Client: My target is a histidine kinase/HSP90-like ATPase domain-containing protein from Actinomycetota. The site is an exposed beta strand and the helical surface beside it, and the binder is a 63-residue minibinder.

Target: MENSDQVQLILPPSPTYEKVAQTTIAHLGIRSGFSLKEIEDLRSVMKETTNLFLSTRQWDNPLHLNYQFSQRKMQVTVASQTTVPLEIEEDTFEAFQTLILPLVSDFVFNKEKAWVVFEITTEDEKTS

Starting binder: MMVQLHLDPETDPLLGMFAFKKAKTDEEAREKARRAARLYGIDLSKYEKIVVGDWGQVPIKIN

Modelled complex:
Amino acid sequence: MENSDQVQLILPPSPTYEKVAQTTIAHLGIRSGFSLKEIEDLRSVMKETTNLFLSTRQWDNPLHLNYQFSQRKMQVTVASQTTVPLEIEEDTFEAFQTLILPLVSDFVFNKEKAWVVFEITTEDEKTS
Amino acid sequence: MMVQLHLDPETDPLLGMFAFKKAKTDEEAREKARRAARLYGIDLSKYEKIVVGDWGQVPIKIN
């Protein structure tokens, strides 16, 4: 059995609710032992990810967020149940990736599946 | 490293991507992308142009 916990949110696809996603990742980040700086990074990536989905104006389907977390590891899946690929302008995505790639450990995006996954992990290398 | 997915080499925009900070070679990045695609249900065989590169660099597709 995995040593991680999971929280799921289903949010209306509206700017009104983006802070729910951000507050949740911050709270779970505190519970997962992230530093204050790292929590700010978690919030920023969460904000930019939800804004990416909202920028499409394909607001017929809710956003499904899955937070999977353990000690110093946070993985979030953000998905829309749209029937068509996300319509994201290339310049918008380029700005998005420029902002988040320095902050994440792993990242997955697929326009056709309307799917973003990001992971922030603080490496815990102990050789002594 | 990044793995970028394009459906058509000339006209399609970027349709997907993976980023793996811990991958140090093209081969590692491709292997991690295959594993992630299996995990998340992404069919890599659909993409004619797959570009692998380091942070901020985008090499020409390998095929």

How do they meet?

Consultant: Every structure and outcome here is a computed prediction, and none is a laboratory measurement. The binder's second strand pairs with the target, its L15, M17, A19 and adjoining K21 forming backbone hydrogen bonds with target K111, F109, F107 and S105, respectively. On one side, binder M17 sits among hydrophobic residues. On the other, binder Y40 covers target V108, W115 and V117. Each round makes a swap in the parent sequence, meaning the best design so far, and is judged against it.

Client: What does M17W do in the binder's second strand?

Consultant: It is predicted to destabilize the complex. Methionine nestles among target F93, L101, F107 and F109, whereas the tryptophan variant cannot be placed reliably. A rigid double ring may fit poorly where a flexible chain lies. M17 stays.

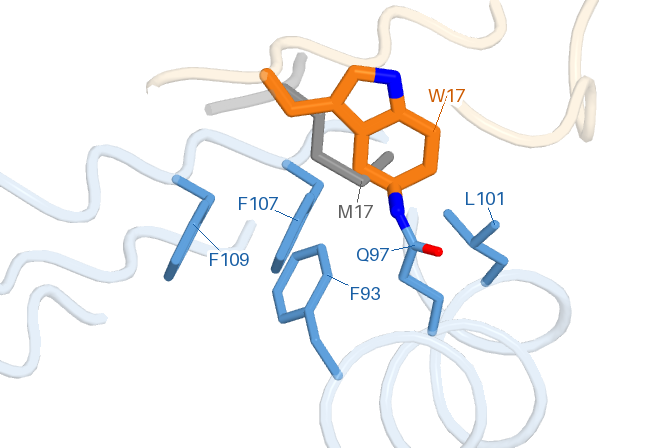
M17W near target F93, Q97, L101, F107 and F109, with the old side chain gray, the new one orange and target residues blue. The close-ups each come from a single predicted structure, whose polar contacts are dashed; the text goes by what most predictions agree on, which may be fewer bonds.

Client: And L15E, on the same strand?

Consultant: This too is predicted to destabilize the complex, so leucine stays. L15 bonds to target K111 through its backbone, which glutamate could also do, yet the binding arrangement becomes uncertain. The side chain may help position the strand.

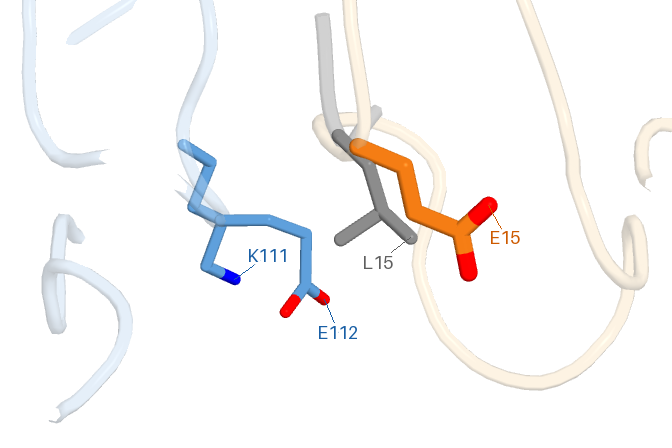
L15E beside target K111 and E112.

Client: What about the opposite charge, L15K?

Consultant: Lysine is predicted to destabilize the complex greatly and is dropped. No dependable structure shows whether the bond to target K111 survives. Since both charges lose, the missing hydrophobic side chain is a likelier cause than simple repulsion.

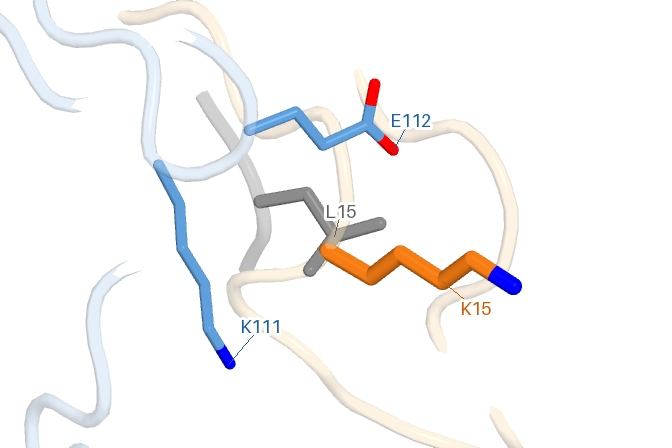
L15K with target K111 and E112.

Client: How does I42H fare, in a binder loop?

Consultant: It is predicted to strongly destabilize the complex. Isoleucine rests against target N110, while histidine leaves the binder's position unresolved. A flat, polar ring is probably a poor substitute for a compact, branched hydrocarbon. I42 remains.

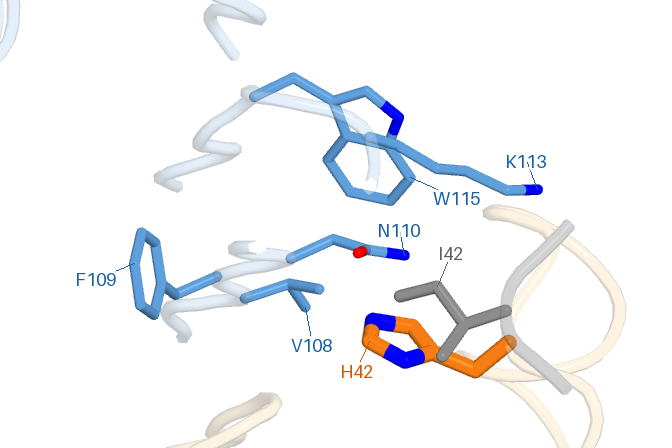
I42H among target V108, F109, N110, K113 and W115.

Client: Back on the second strand, what happens with M17L?

Consultant: The swap is predicted to destabilize the complex severely and is set aside. Methionine's contacts with target F93, L101, F107 and F109 give way to an uncertain arrangement. Leucine and tryptophan are both hydrophobic, so this pocket seems to need methionine's slender, unbranched shape as well.

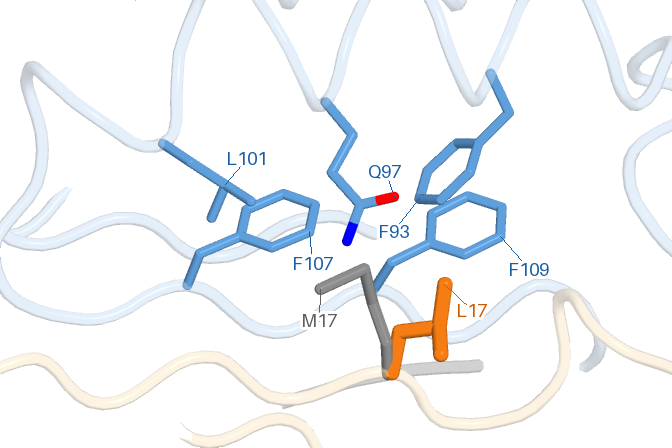
M17L near target F93, Q97, L101, F107 and F109.

Client: What about L5Y, in the binder's first strand?

Consultant: Tyrosine is predicted to destabilize the complex by a wide margin. L5 only grazes target N110, and the variant has no trustworthy placement, so the contacts explain little. The larger ring might disturb the binder's own packing. Leucine is kept.

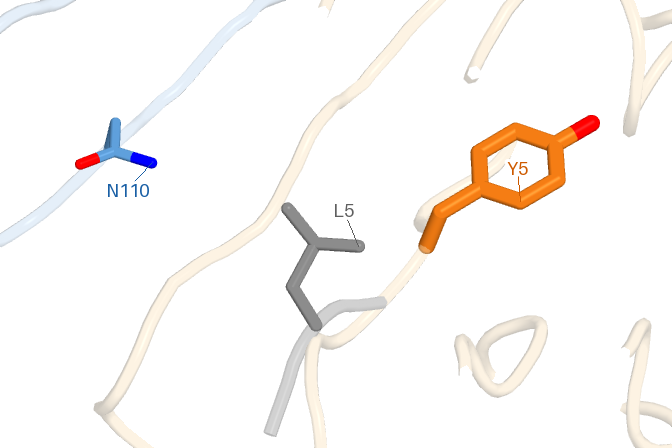
L5Y near target N110, with the variant laid onto the earlier design's pose.

Client: And F18G, in the second strand?

Consultant: It is predicted to sharply destabilize the complex, so F18 stays. The ring lies against target V108, and without it the docking is unclear. Glycine removes that hydrophobic cover and loosens the backbone, and either could undermine the strand pairing.

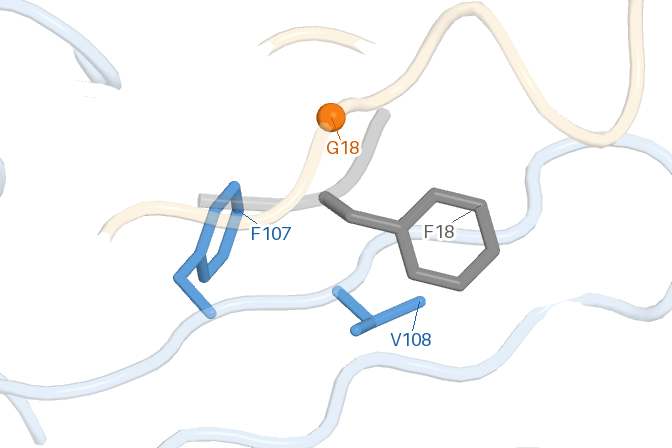
F18G beside target F107 and V108.

Client: What comes of the loop swap Y47M?

Consultant: Methionine here is predicted to greatly destabilize the complex and is not retained. Y47 hydrogen-bonds to target N110 and E112, while the variant cannot be positioned with confidence. Losing the hydroxyl and the ring that presents it plausibly matters at this polar patch.

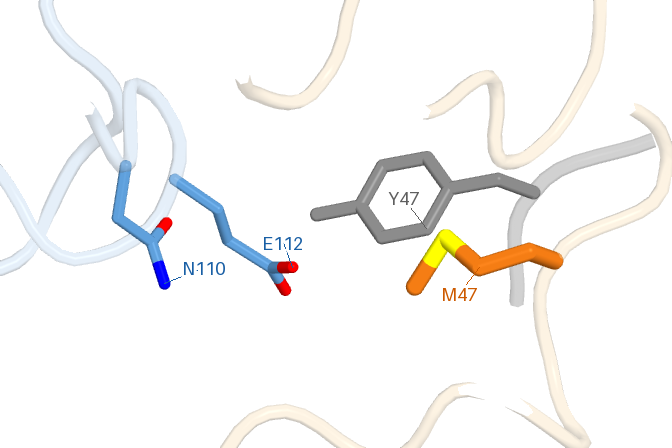
Y47M with target N110 and E112.

Client: How does L15D compare with the parent sequence?

Consultant: Aspartate is predicted to destabilize the complex heavily, and leucine remains. The pairing with target K111 is no longer reliably modelled. Aspartate is short, charged and poorly suited to strands, any of which could contribute.

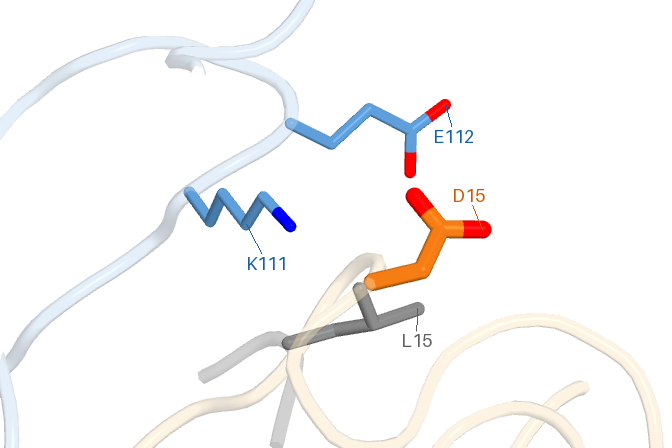
L15D next to target K111 and E112.

Client: What does I42L do in its loop?

Consultant: It is predicted to destabilize the complex. Leucine keeps the contact with target N110 and adds K113 and W115, so touching more residues does not guarantee a gain. Isoleucine branches closer to the backbone, which may suit this loop better, and it stays.

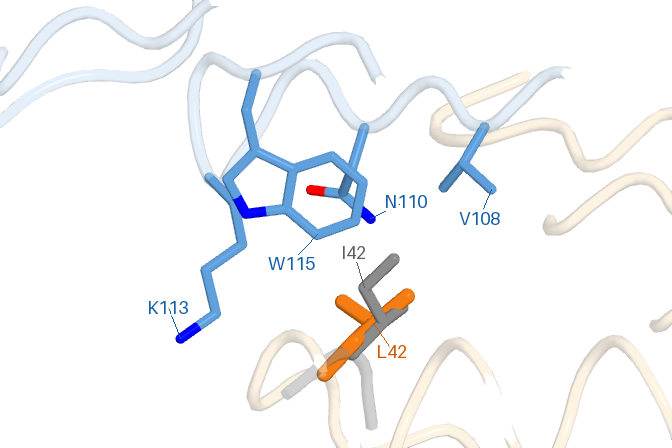
I42L among target V108, N110, K113 and W115.

Client: And Y47R?

Consultant: This loop swap is predicted to strongly destabilize the complex and is discarded. Arginine could in principle pair with target E112, but no convincing arrangement replaces tyrosine's bonds to N110 and E112. Together with Y47M, this suggests that a flexible chain cannot stand in for the hydroxyl-bearing ring.

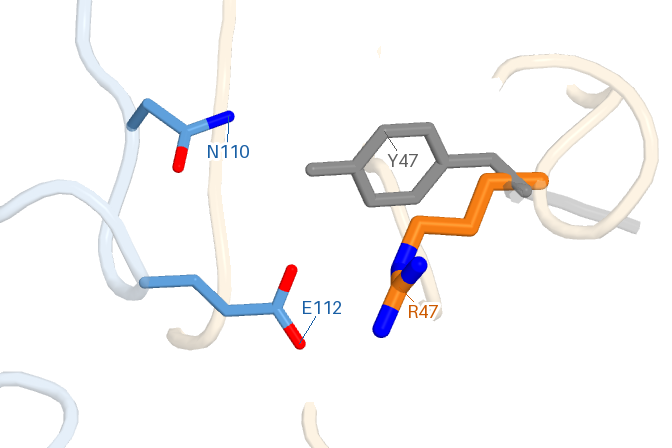
Y47R near target N110 and E112, with the variant overlaid on the earlier design's pose.

Client: What about a small, neutral side chain in the strand, L15S?

Consultant: Serine is predicted to destabilize the complex severely. The binder's placement, including its bond to target K111, again becomes doubtful, so charge alone cannot explain the losses here. The parent sequence is still the starting design.

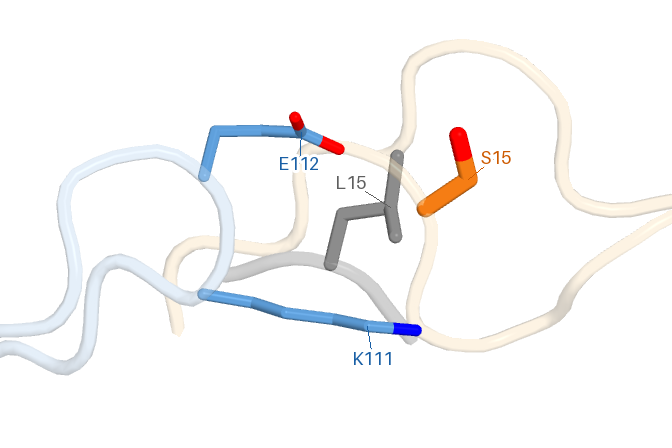
L15S alongside target K111 and E112.

Client: One position along, what does G16V do?

Consultant: Valine is predicted to stabilize the complex, and G16V joins the parent sequence. Glycine only brushes target F109 and N110, whereas valine sits against N110. Elsewhere, the backbone of binder L14 gains a hydrogen bond to target K111, and binder N63 gains one to the backbone of target I88. In exchange, binder M17 loses target L101, and binder I42 and Y47 lose their links to target N110. Valine favors strands, so it may steady the pairing segment as well as adding contact.

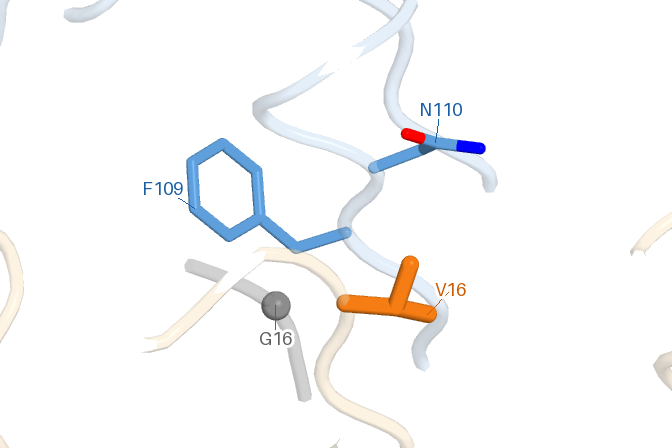
G16V beside target F109 and N110.

Client: What about P13Y, in the loop before that strand?

Consultant: It is predicted to greatly stabilize the complex and is carried forward with G16V. Tyrosine, like proline, only skims target K111, and binder L14 loses its bond to that residue, so the contacts do not explain the gain. Removing proline's backbone restriction may ease the loop's entry into the strand.

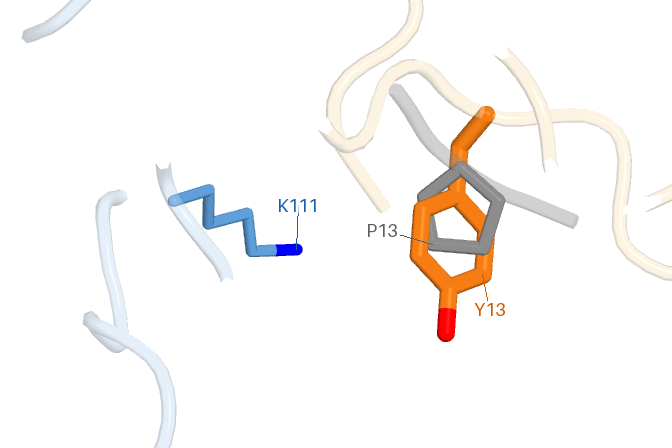
P13Y near target K111.

Client: How does Y40F fare, in the binder's helix?

Consultant: Phenylalanine is predicted to sharply destabilize the complex, so Y40 stays. Both rings cover target V108, W115 and V117, leaving the loss unexplained by contacts. Only the hydroxyl differs, so it appears to matter, perhaps to the binder's own structure or by facing water.

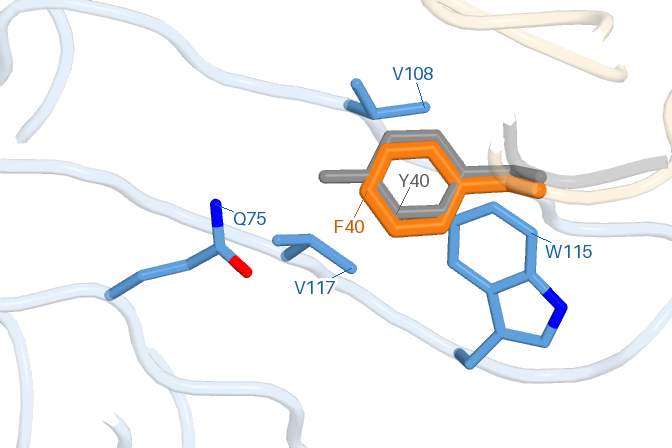
Y40F among target Q75, V108, W115 and V117.

Client: And the loop swap I42V?

Consultant: It is predicted to leave the complex about as stable, and the parent sequence keeps isoleucine. By now I42 leans on target W115, and valine does the same. Both branch at the beta carbon, unlike leucine and histidine, which suggests a shape preference, though those swaps come from an earlier parent sequence.

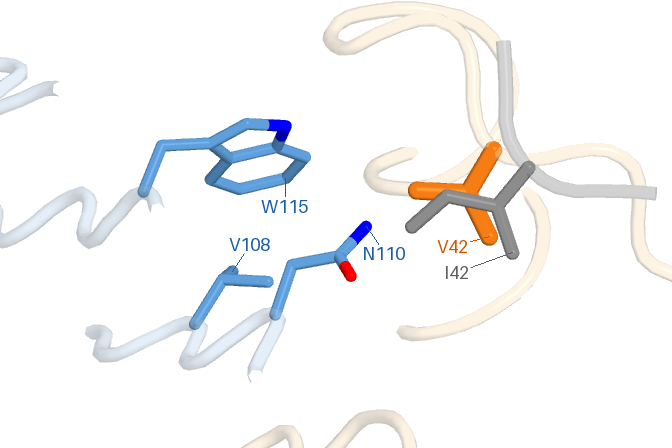
I42V with target V108, N110 and W115.

Client: What does Q4L do in the first strand?

Consultant: It is predicted to destabilize the complex, and Q4 is kept. Neither residue has a lasting contact with the target. Binder L14 regains its backbone bond to target K111, while binder I60 loses contact with target Q97. The effect is presumably indirect, through a shift in the binder's structure.

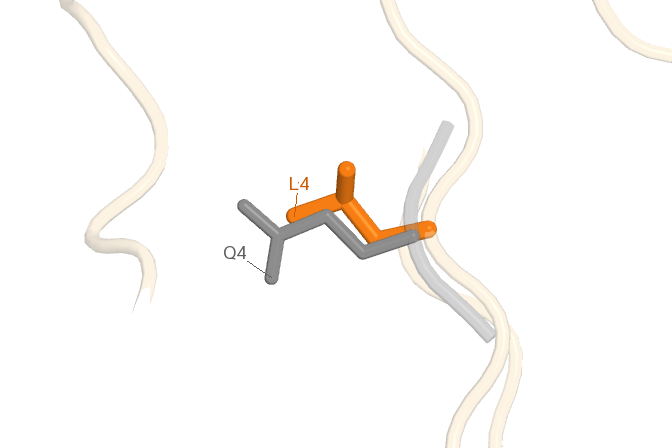
Q4L, with no target residue close enough to be drawn.

Client: What about L15W, a large hydrophobic residue in the second strand?

Consultant: Tryptophan is predicted to destabilize the complex greatly, so it is left out. In this parent sequence, L15 bonds to target K111 and also lies against E112, while the variant has no reliable docking. Charged, small polar and bulky aromatic replacements all lose, suggesting that both leucine's size and its nonpolar character count.

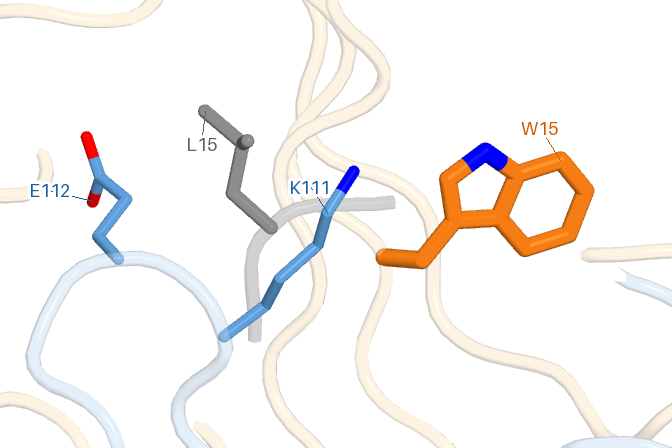
L15W near target K111 and E112, with the variant laid onto the earlier design's pose.

Client: Which design is best overall?

Consultant: It is P13Y+G16V, which is predicted to greatly stabilize the complex relative to the start and has a confidently modelled interface.

Final binder: MMVQLHLDPETDYLLVMFAFKKAKTDEEAREKARRAARLYGIDLSKYEKIVVGDWGQVPIKIN

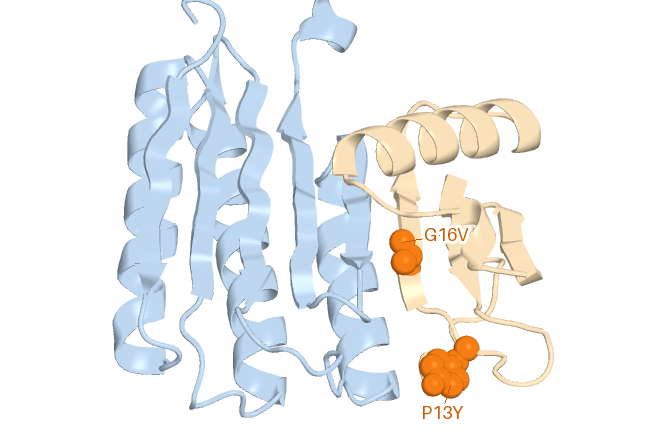
The whole final complex, with the target pale blue, the binder pale orange and the side chains of P13Y+G16V as orange spheres.

Client: So what does this target want from a binder?

Consultant: The predictions favor a strand that pairs along target S105 to K111 through the backbones of binder L15, M17, A19 and K21. Along it, they favor leucine at 15 against target E112, valine at 16 against N110, flexible methionine at 17 against F93 and F107, and phenylalanine at 18 over V108. Just before the strand, tyrosine is preferred to proline at 13.

Beyond the strand, they favor tyrosine at binder position 40 over target V108, W115 and V117, isoleucine or valine at 42 against W115, and tyrosine at 47 bonding to E112. Other modelled contacts remain untested by swaps: binder K46 forms a salt bridge with target E112, binder W55 covers target L101, and binder I60 and I62 gather around target F93.

The predictions argue against charged, small polar or very bulky residues at binder position 15, glycine at 16 or 18, histidine at 42 and flexible chains at 47. They also disfavor Q4L and L5Y, despite little target contact there, and the seemingly conservative M17L, Y40F and I42L.